Side-chain swaps in a minibinder for a TetR family regulator

Our target was a TetR family transcriptional regulator from Actinomycetes. The site was a patch of helices and loops, mostly near its amino terminus, and the binder was a 93-residue miniprotein. Every structure and outcome here was computed, with no binding measurement behind it.

The target had this sequence: MPLSRRDVVITALGILDRYGLADLSMRRIAAALGVQPGALYHHVANKQTLLAALADEILADLPSPTGTPEAIVTDWAAAFRGALLAHRDGAELVASVQSMRLAEVSPAQHLARLLQPQLSDPQPAAQAVAHLVLGQVIDEQGHAQLVELGVIEPDDSDPATAFAGGVRLLVAGLRETRDHPQN

The binder started as: SLVLEPIEFLKEELSPENFHLVIIIFSSAVAYPNIKMSELYEREDLIDVFEGMGLSAEVLDGMIDLAKAMRDEGLMTQEDYEYLKSIILEVKQ

Here is the predicted structure of the unmutated complex.
């Protein structure tokens, strides 16, 4: 069977999960596929477009929850966190791709679209939620890697509890803006 | 335009597949103007790609000529030009 773009993306995702983002390279992907590195560029133009395709794959099943704005934010944030945690360095990868605007899926724009029917200007709130989740998962994944490497000792903190608290604060802020608009 | 002669030379000298790869790589300077070529392509990966093409010194010089023409027309930054040139010269050795 000829090499496909999907073969490249799925193989790269497996390398990401096994070795992390820092060790993801076109050379390693080509070796895993048994092809020369040049063959990859016919399917993905460069490493950054590959990373964008990986981000799209990581976020492919991100749900579109319904309900109040508070319920949408809560359910979406949990699902977004889950998607990022499913892959080694997933949050760092998604964050880097967002800054370059190469991916087809923008987490903040996805959430803003879900909120738009109920909020007149959902983009700032959506960006705040997406940045909170990304920042917290980047920290969580980085800390877990340092523990795994023996650089630091495990502590008693519970990342899921910290995440839930952060989301509750953002949701409380959303209620305050909606219930008591600043005019 | 300054890029036409180098492009036609490379199109005649390269296989269709290799010509396409060169265009993908070099056109990134236009397609991603706010991203350094060194952030899109690792040096060792480009060396492997160009070495794998089995290119003569004349064709490698033609690739430098294209990069120079692109820079001179404002299609490529000086930094990206120097990055590509240094890689191509390393392959030439």
């Amino acid at each position: 069977m000829p090499l496909s773009r999907r073969d490249v993306v799925i193989t790269a995702l497996g390398i990401l999960d096994r070795y992390g983002l820092a060790d993801l390279s076109m050379r390693r992907i080509a070796a895993a596929l048994g092809v020369q590195p040049g063959a990859l560029y016919h399917h993905v133009a460069n490493k950054q477009t590959l990373l964008a395709a990986l981000a799209d794959e990581i976020l492919a099943d991100l749900p579109s929850p319904t309900g109040t704005p508070e319920a949408i934010v809560t359910d979406w944030a949990a699902a977004f966190r889950g998607a990022l945690l499913a892959h080694r360095d997933g949050a760092e990868l998604v964050a880097s791709v967002q800054s370059m605007r190469l991916a087809e899926v923008s987490p903040a724009q996805h959430l803003a679209r879900l909120l738009q029917p109920q909020l007149s200007d959902p983009q700032p709130a959506a960006q705040a939620v997406a940045h909170l989740v990304l920042g917290q998962v980047i920290d969580e994944q980085g800390h877990a890697q340092l523990v795994e490497l023996g650089v630091i000792e495990p502590d008693d903190s519970d990342p899921a509890t910290a995440f839930a608290g952060g989301v509750r604060l953002l949701v409380a802020g959303l209620r305050e803006t909606r219930d008591h608009p600043q005019n | 335009s300054l890029v036409l002669e180098p492009i036609e030379f490379l199109k005649e000298e390269l296989s269709p597949e290799n010509f396409h790869l060169v265009i993908i790589i070099f056109s990134s300077a236009v397609a991603y103007p706010n991203i350094k070529m060194s952030e899109l392509y690792e040096r060792e990966d480009l060396i492997d790609v160009f070495e794998g093409m089995g290119l003569s010194a004349e064709v490698l010089d033609g690739m430098i000529d294209l990069a120079k023409a692109m820079r001179d027309e404002g299609l490529m930054t000086q930094e990206d030009y120097e990055y590509l040139k240094s890689i191509i010269l390393e392959v030439k050795q």

Each mutant carried one swap in the parent sequence, meaning the best design up to that point.

We begin with Tyr32Trp, in a binder loop where tyrosine rested against the target's Leu102. Predicted affinity was about the same, and the swap was not kept. The mutant could not be placed reliably on the target, so what tryptophan touched remained unknown.

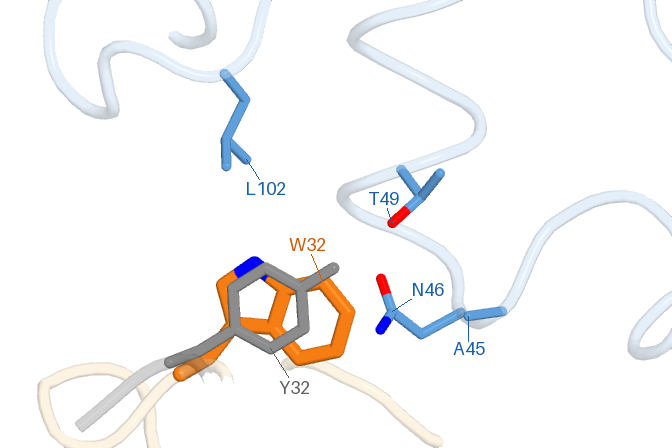
Tyr32Trp, with the old side chain in gray, the new one in orange, and target Ala45, Asn46, Thr49 and Leu102 in blue. Dashes in these pictures mark polar contacts in a single prediction; only those that persist from model to model count as bonds in the text.

Glu12Lys reversed a charge in the binder's first helix, where glutamate had no lasting contact with the target. The modelled interaction held level, and the parent sequence stayed. Lysine found no partner either, although a hydrogen bond from the backbone of binder Glu44 to target Arg27 disappeared.

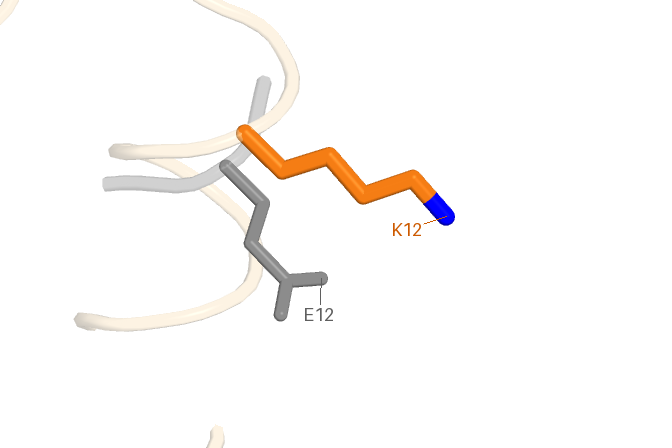
Glu12Lys, with no target residue near enough to be drawn.

Leu21Lys, in the binder's second helix, replaced a leucine lying against target Gly38, Tyr41 and His42. It was predicted to diminish binding and was dropped. No dependable bound arrangement emerged, perhaps because this snug patch accommodated a charge poorly.

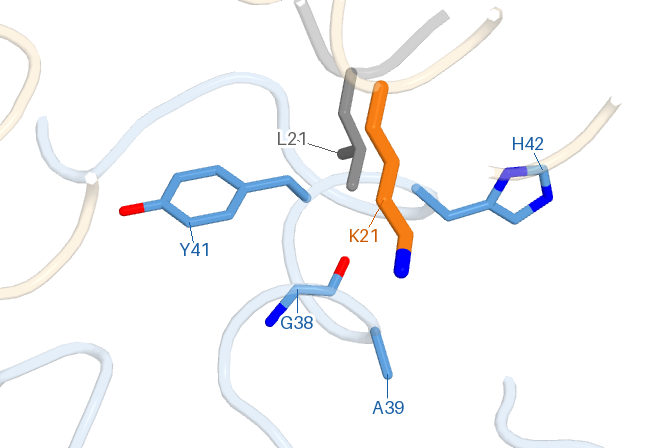
Leu21Lys beside target Gly38, Ala39, Tyr41 and His42.

Next door, His20Glu changed a histidine that only grazed the target's His42. Predicted affinity rose, and this mutant became the parent sequence. Glutamate settled against His42, while binder Glu44 lost its backbone hydrogen bond to target Arg27. A carboxylate may be a better neighbour for that histidine, though no salt bridge appeared.

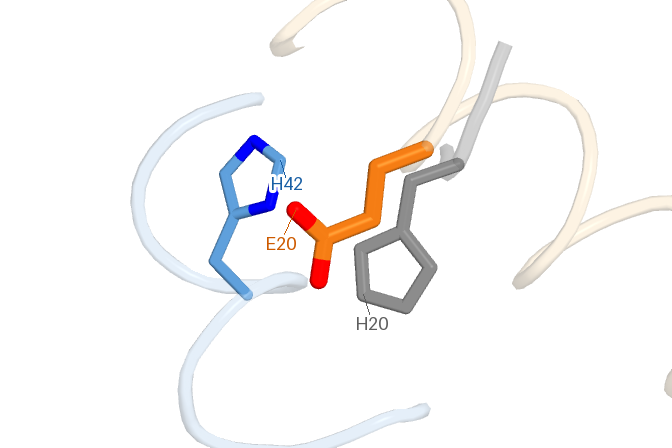
His20Glu beside target His42.

Glu44Asp shortened an acidic side chain in the binder's third helix, which by now just brushed target Arg27. Predicted binding was essentially unchanged, so glutamate stayed. The backbone hydrogen bond to Arg27 returned and binder Val49 reached target Pro37, apparently to little effect.

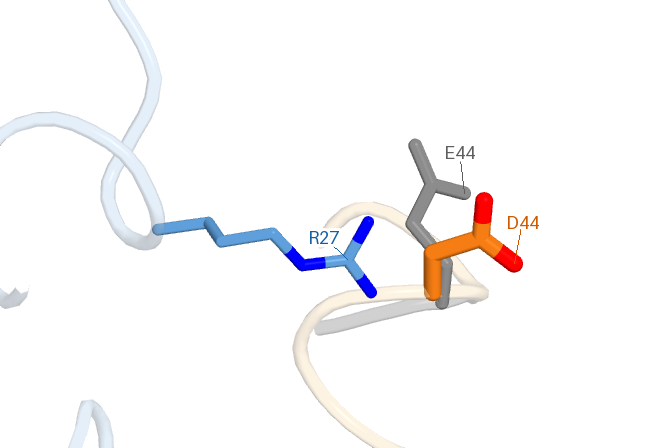
Glu44Asp beside target Arg27.

Leu21His revisited the leucine, which in this parent sequence touched target Gly38 and His42. The modelled interaction got much weaker, and leucine was retained. The mutant's placement was uncertain, but together with the lysine result, this suggested a need for a nonpolar side chain here.

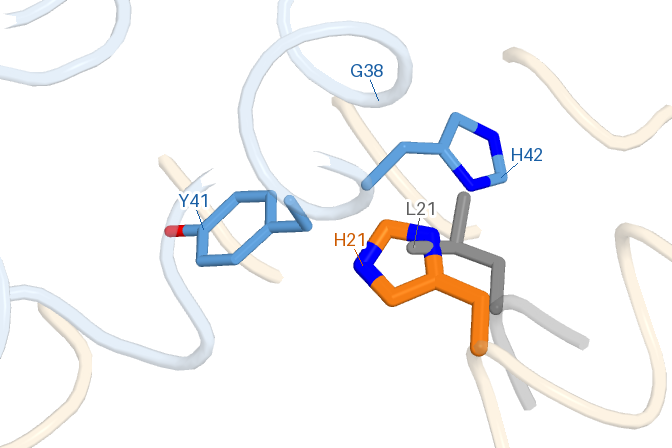
Leu21His with target Gly38, Tyr41 and His42.

Leu40Ile altered the loop before the binder's third helix, where leucine leaned on target Asn46 and Gln48. Predicted affinity fell sharply, and the swap was discarded. There was no trustworthy complex to inspect. Isoleucine branches closer to the backbone than leucine does, which may have disturbed the loop's fit.

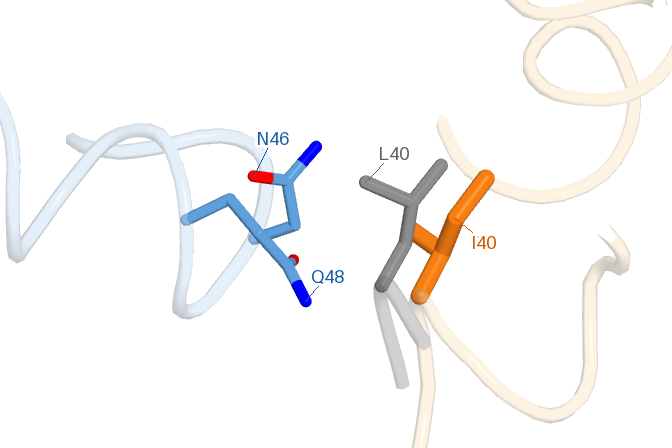
Leu40Ile with target Asn46 and Gln48.

In the third helix, Asp45Tyr replaced an aspartate that touched only the target's Met26. This swap was predicted to boost binding and was carried forward. Tyrosine spread across target Met26, Arg27, Ala30, Pro37 and Tyr41, and hydrogen-bonded to the backbone of Pro37. Nearby, binder Glu42 gained contact with target Ser25 and a hydrogen bond to the Met26 backbone, and binder Glu44 regained its bond to Arg27. The ring probably filled a largely nonpolar hollow that aspartate had left open.

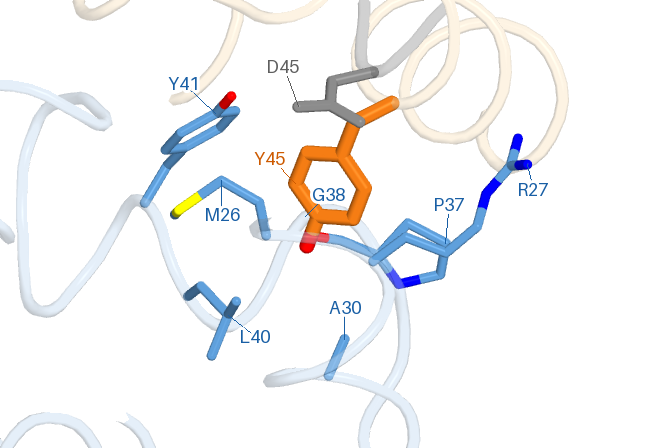
Asp45Tyr among target Met26, Arg27, Ala30, Pro37, Gly38, Leu40 and Tyr41.

Tyr41Phe removed the hydroxyl from the binder's own Tyr41, a loop residue that lay against target Tyr41 and Asn46 and hydrogen-bonded to the backbone of target Ala45. The modelled interaction got stronger, giving a new parent sequence. Phenylalanine kept the packing without the hydrogen bond. Target Tyr41 gained contact with binder Ile24 and lost it with Val49, and binder Tyr45 moved its hydrogen bond to the backbone of target Gly38. The ring seemed to be what mattered, and losing the hydroxyl may have let its neighbours settle.

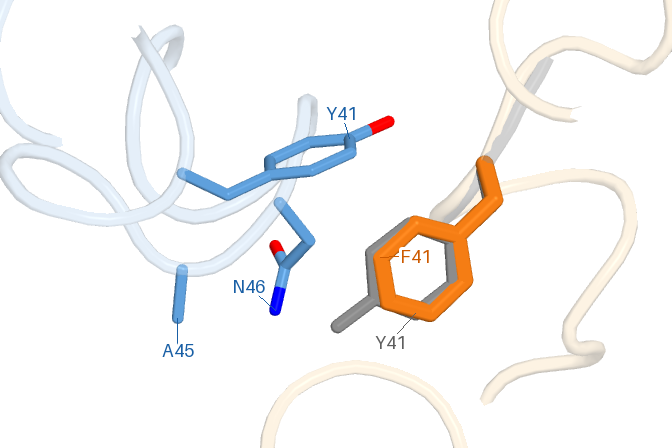
Binder Tyr41Phe with target Tyr41, Ala45 and Asn46.

Ile35Val trimmed a binder loop residue that touched target Met100 and Leu102. Predicted affinity fell, so isoleucine stayed. Valine made no persistent contact, and was presumably too short to reach this hydrophobic patch.

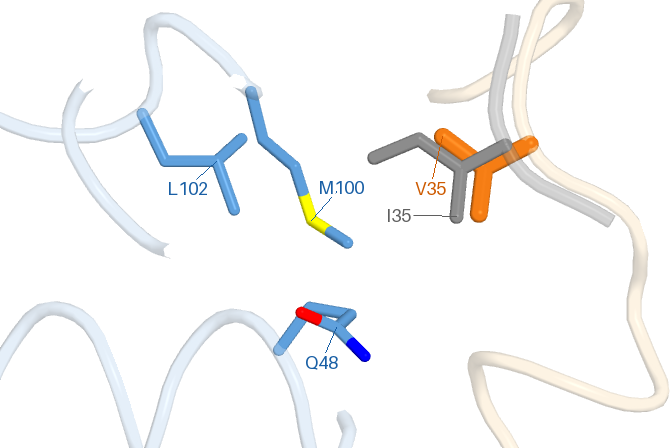
Ile35Val near target Gln48, Met100 and Leu102.

Back in the second helix, Ser28Asn changed a serine with no steady partner on the target. The modelled interaction got much stronger, and the swap joined the parent sequence. Asparagine hydrogen-bonded to target Asn46 and the backbone of Ala45, while binder Ile24 lost contact with target Tyr41 and Ala45. The longer amide likely reached polar groups that serine could not.

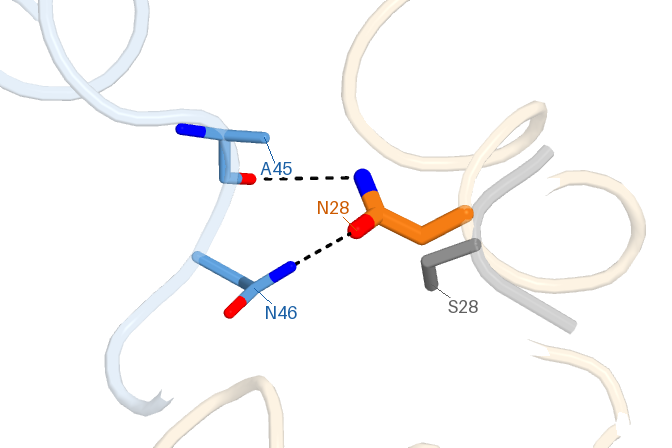
Ser28Asn with target Ala45 and Asn46.

Tyr32Asn took away a ring that now rested on target Thr49 and Leu102. It was predicted to diminish binding and was set aside. Asparagine only skimmed target Asn46 and Leu102. Since tryptophan had been tolerated earlier, this position probably benefited from a large aromatic surface.

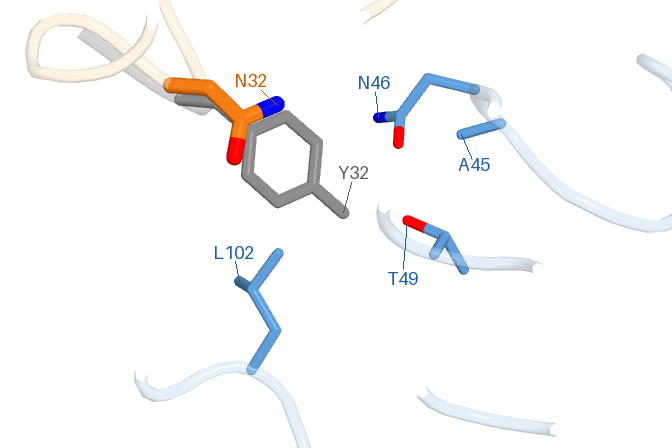
Tyr32Asn with target Ala45, Asn46, Thr49 and Leu102.

Val49Tyr, in the third helix, replaced a valine sitting against target Pro37 and Gly38. Predicted affinity fell steeply, and valine was kept. Tyrosine touched target Gly38 and Tyr41, and binder Tyr45 regained its hydrogen bond to the Pro37 backbone. However, binder Leu21 lost its packing with target Gly38, Glu42 its packing with target Met26, and Asn28 its bond to target Ala45. The extra bulk may have nudged the binder out of register.

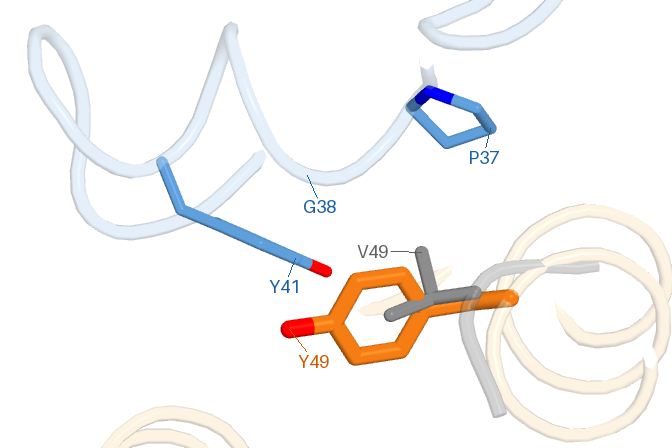
Val49Tyr with target Pro37, Gly38 and Tyr41.

Glu44Trp exchanged the glutamate whose backbone hydrogen-bonded to target Arg27. The modelled interaction became far weaker, and the parent sequence stood. No reliable binding geometry was found. Given that aspartate had been tolerated, either the added bulk or the loss of negative charge near arginine could have been responsible.

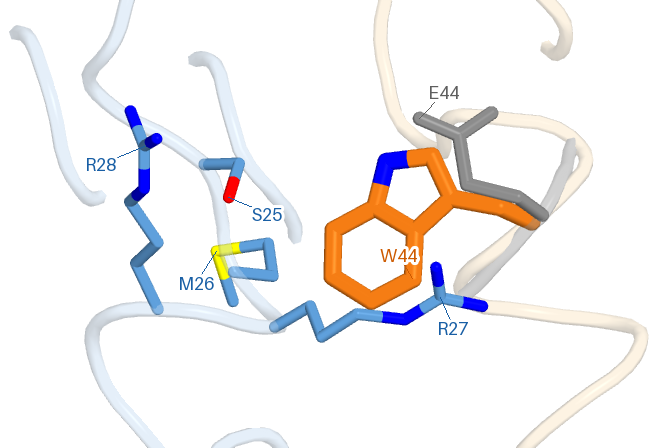
Glu44Trp laid onto the parent sequence's pose, with target Ser25, Met26, Arg27 and Arg28.

Glu39Thr changed a binder loop residue whose backbone hydrogen-bonded to target Gln48. Predicted affinity hardly moved, and the swap was not adopted. Threonine kept that bond and also leaned on Gln48. A contact made through the backbone plausibly depended little on the side chain.

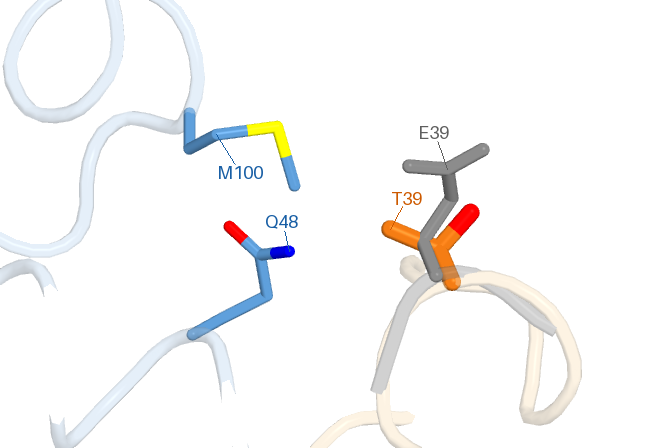
Glu39Thr near target Gln48 and Met100.

Asn28Val replaced the asparagine that hydrogen-bonded to target Ala45 and Asn46. It was predicted to diminish binding greatly, so asparagine remained. The mutant could not be positioned with confidence. Valine's side chain cannot form hydrogen bonds, which probably accounted for the loss.

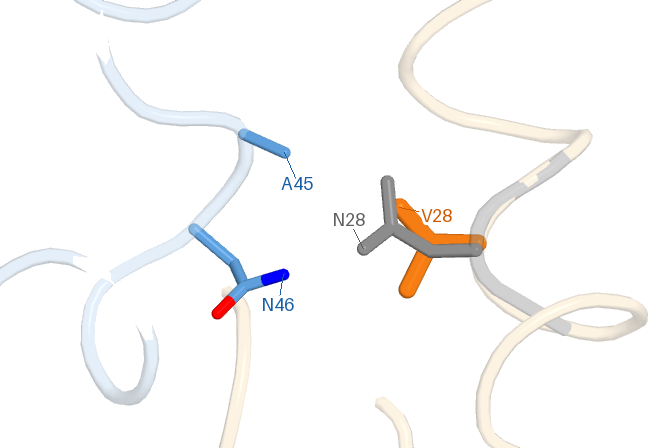
Asn28Val with target Ala45 and Asn46.

The best design therefore carried His20Glu, Ser28Asn, Tyr41Phe and Asp45Tyr. Its interface was modelled with confidence, and its predicted binding was far stronger than that of the starting design.

Its sequence was: SLVLEPIEFLKEELSPENFELVIIIFSNAVAYPNIKMSELFEREYLIDVFEGMGLSAEVLDGMIDLAKAMRDEGLMTQEDYEYLKSIILEVKQ

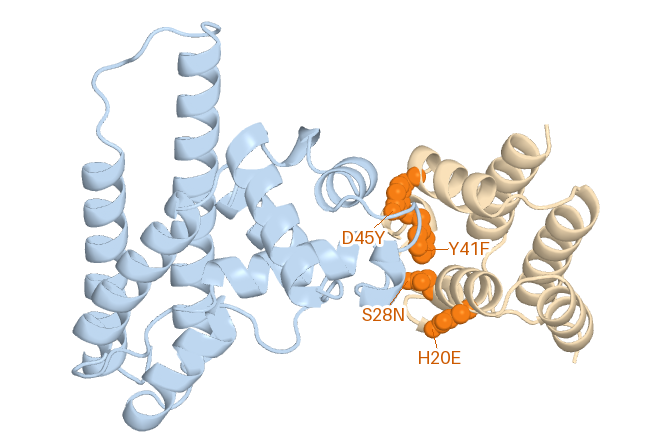
The whole final complex, with the target in pale blue, the binder in pale orange, and side chains that differ from the start as orange spheres.

So what did this target want from a binder? The predictions favored asparagine at binder position 28, hydrogen-bonding to target Ala45 and Asn46, and tyrosine at 45, covering the surface around target Met26 and Pro37. They preferred phenylalanine to tyrosine at 41, and glutamate to histidine at 20, beside target His42. Around these, they favored nonpolar side chains of particular shapes on the binder: leucine at 21 and 40, isoleucine at 35, an aromatic ring at 32 and a compact valine at 49. Either acidic residue served at 44. Binder Glu42 and Asp48 formed salt bridges with target Lys47 and Arg27, respectively, but no swap tested their worth.

The predictions argued against polar or charged residues at binder position 21, branching near the backbone at 40, smaller side chains at 32 and 35, loss of the amide at 28, and bulky rings at 44 and 49.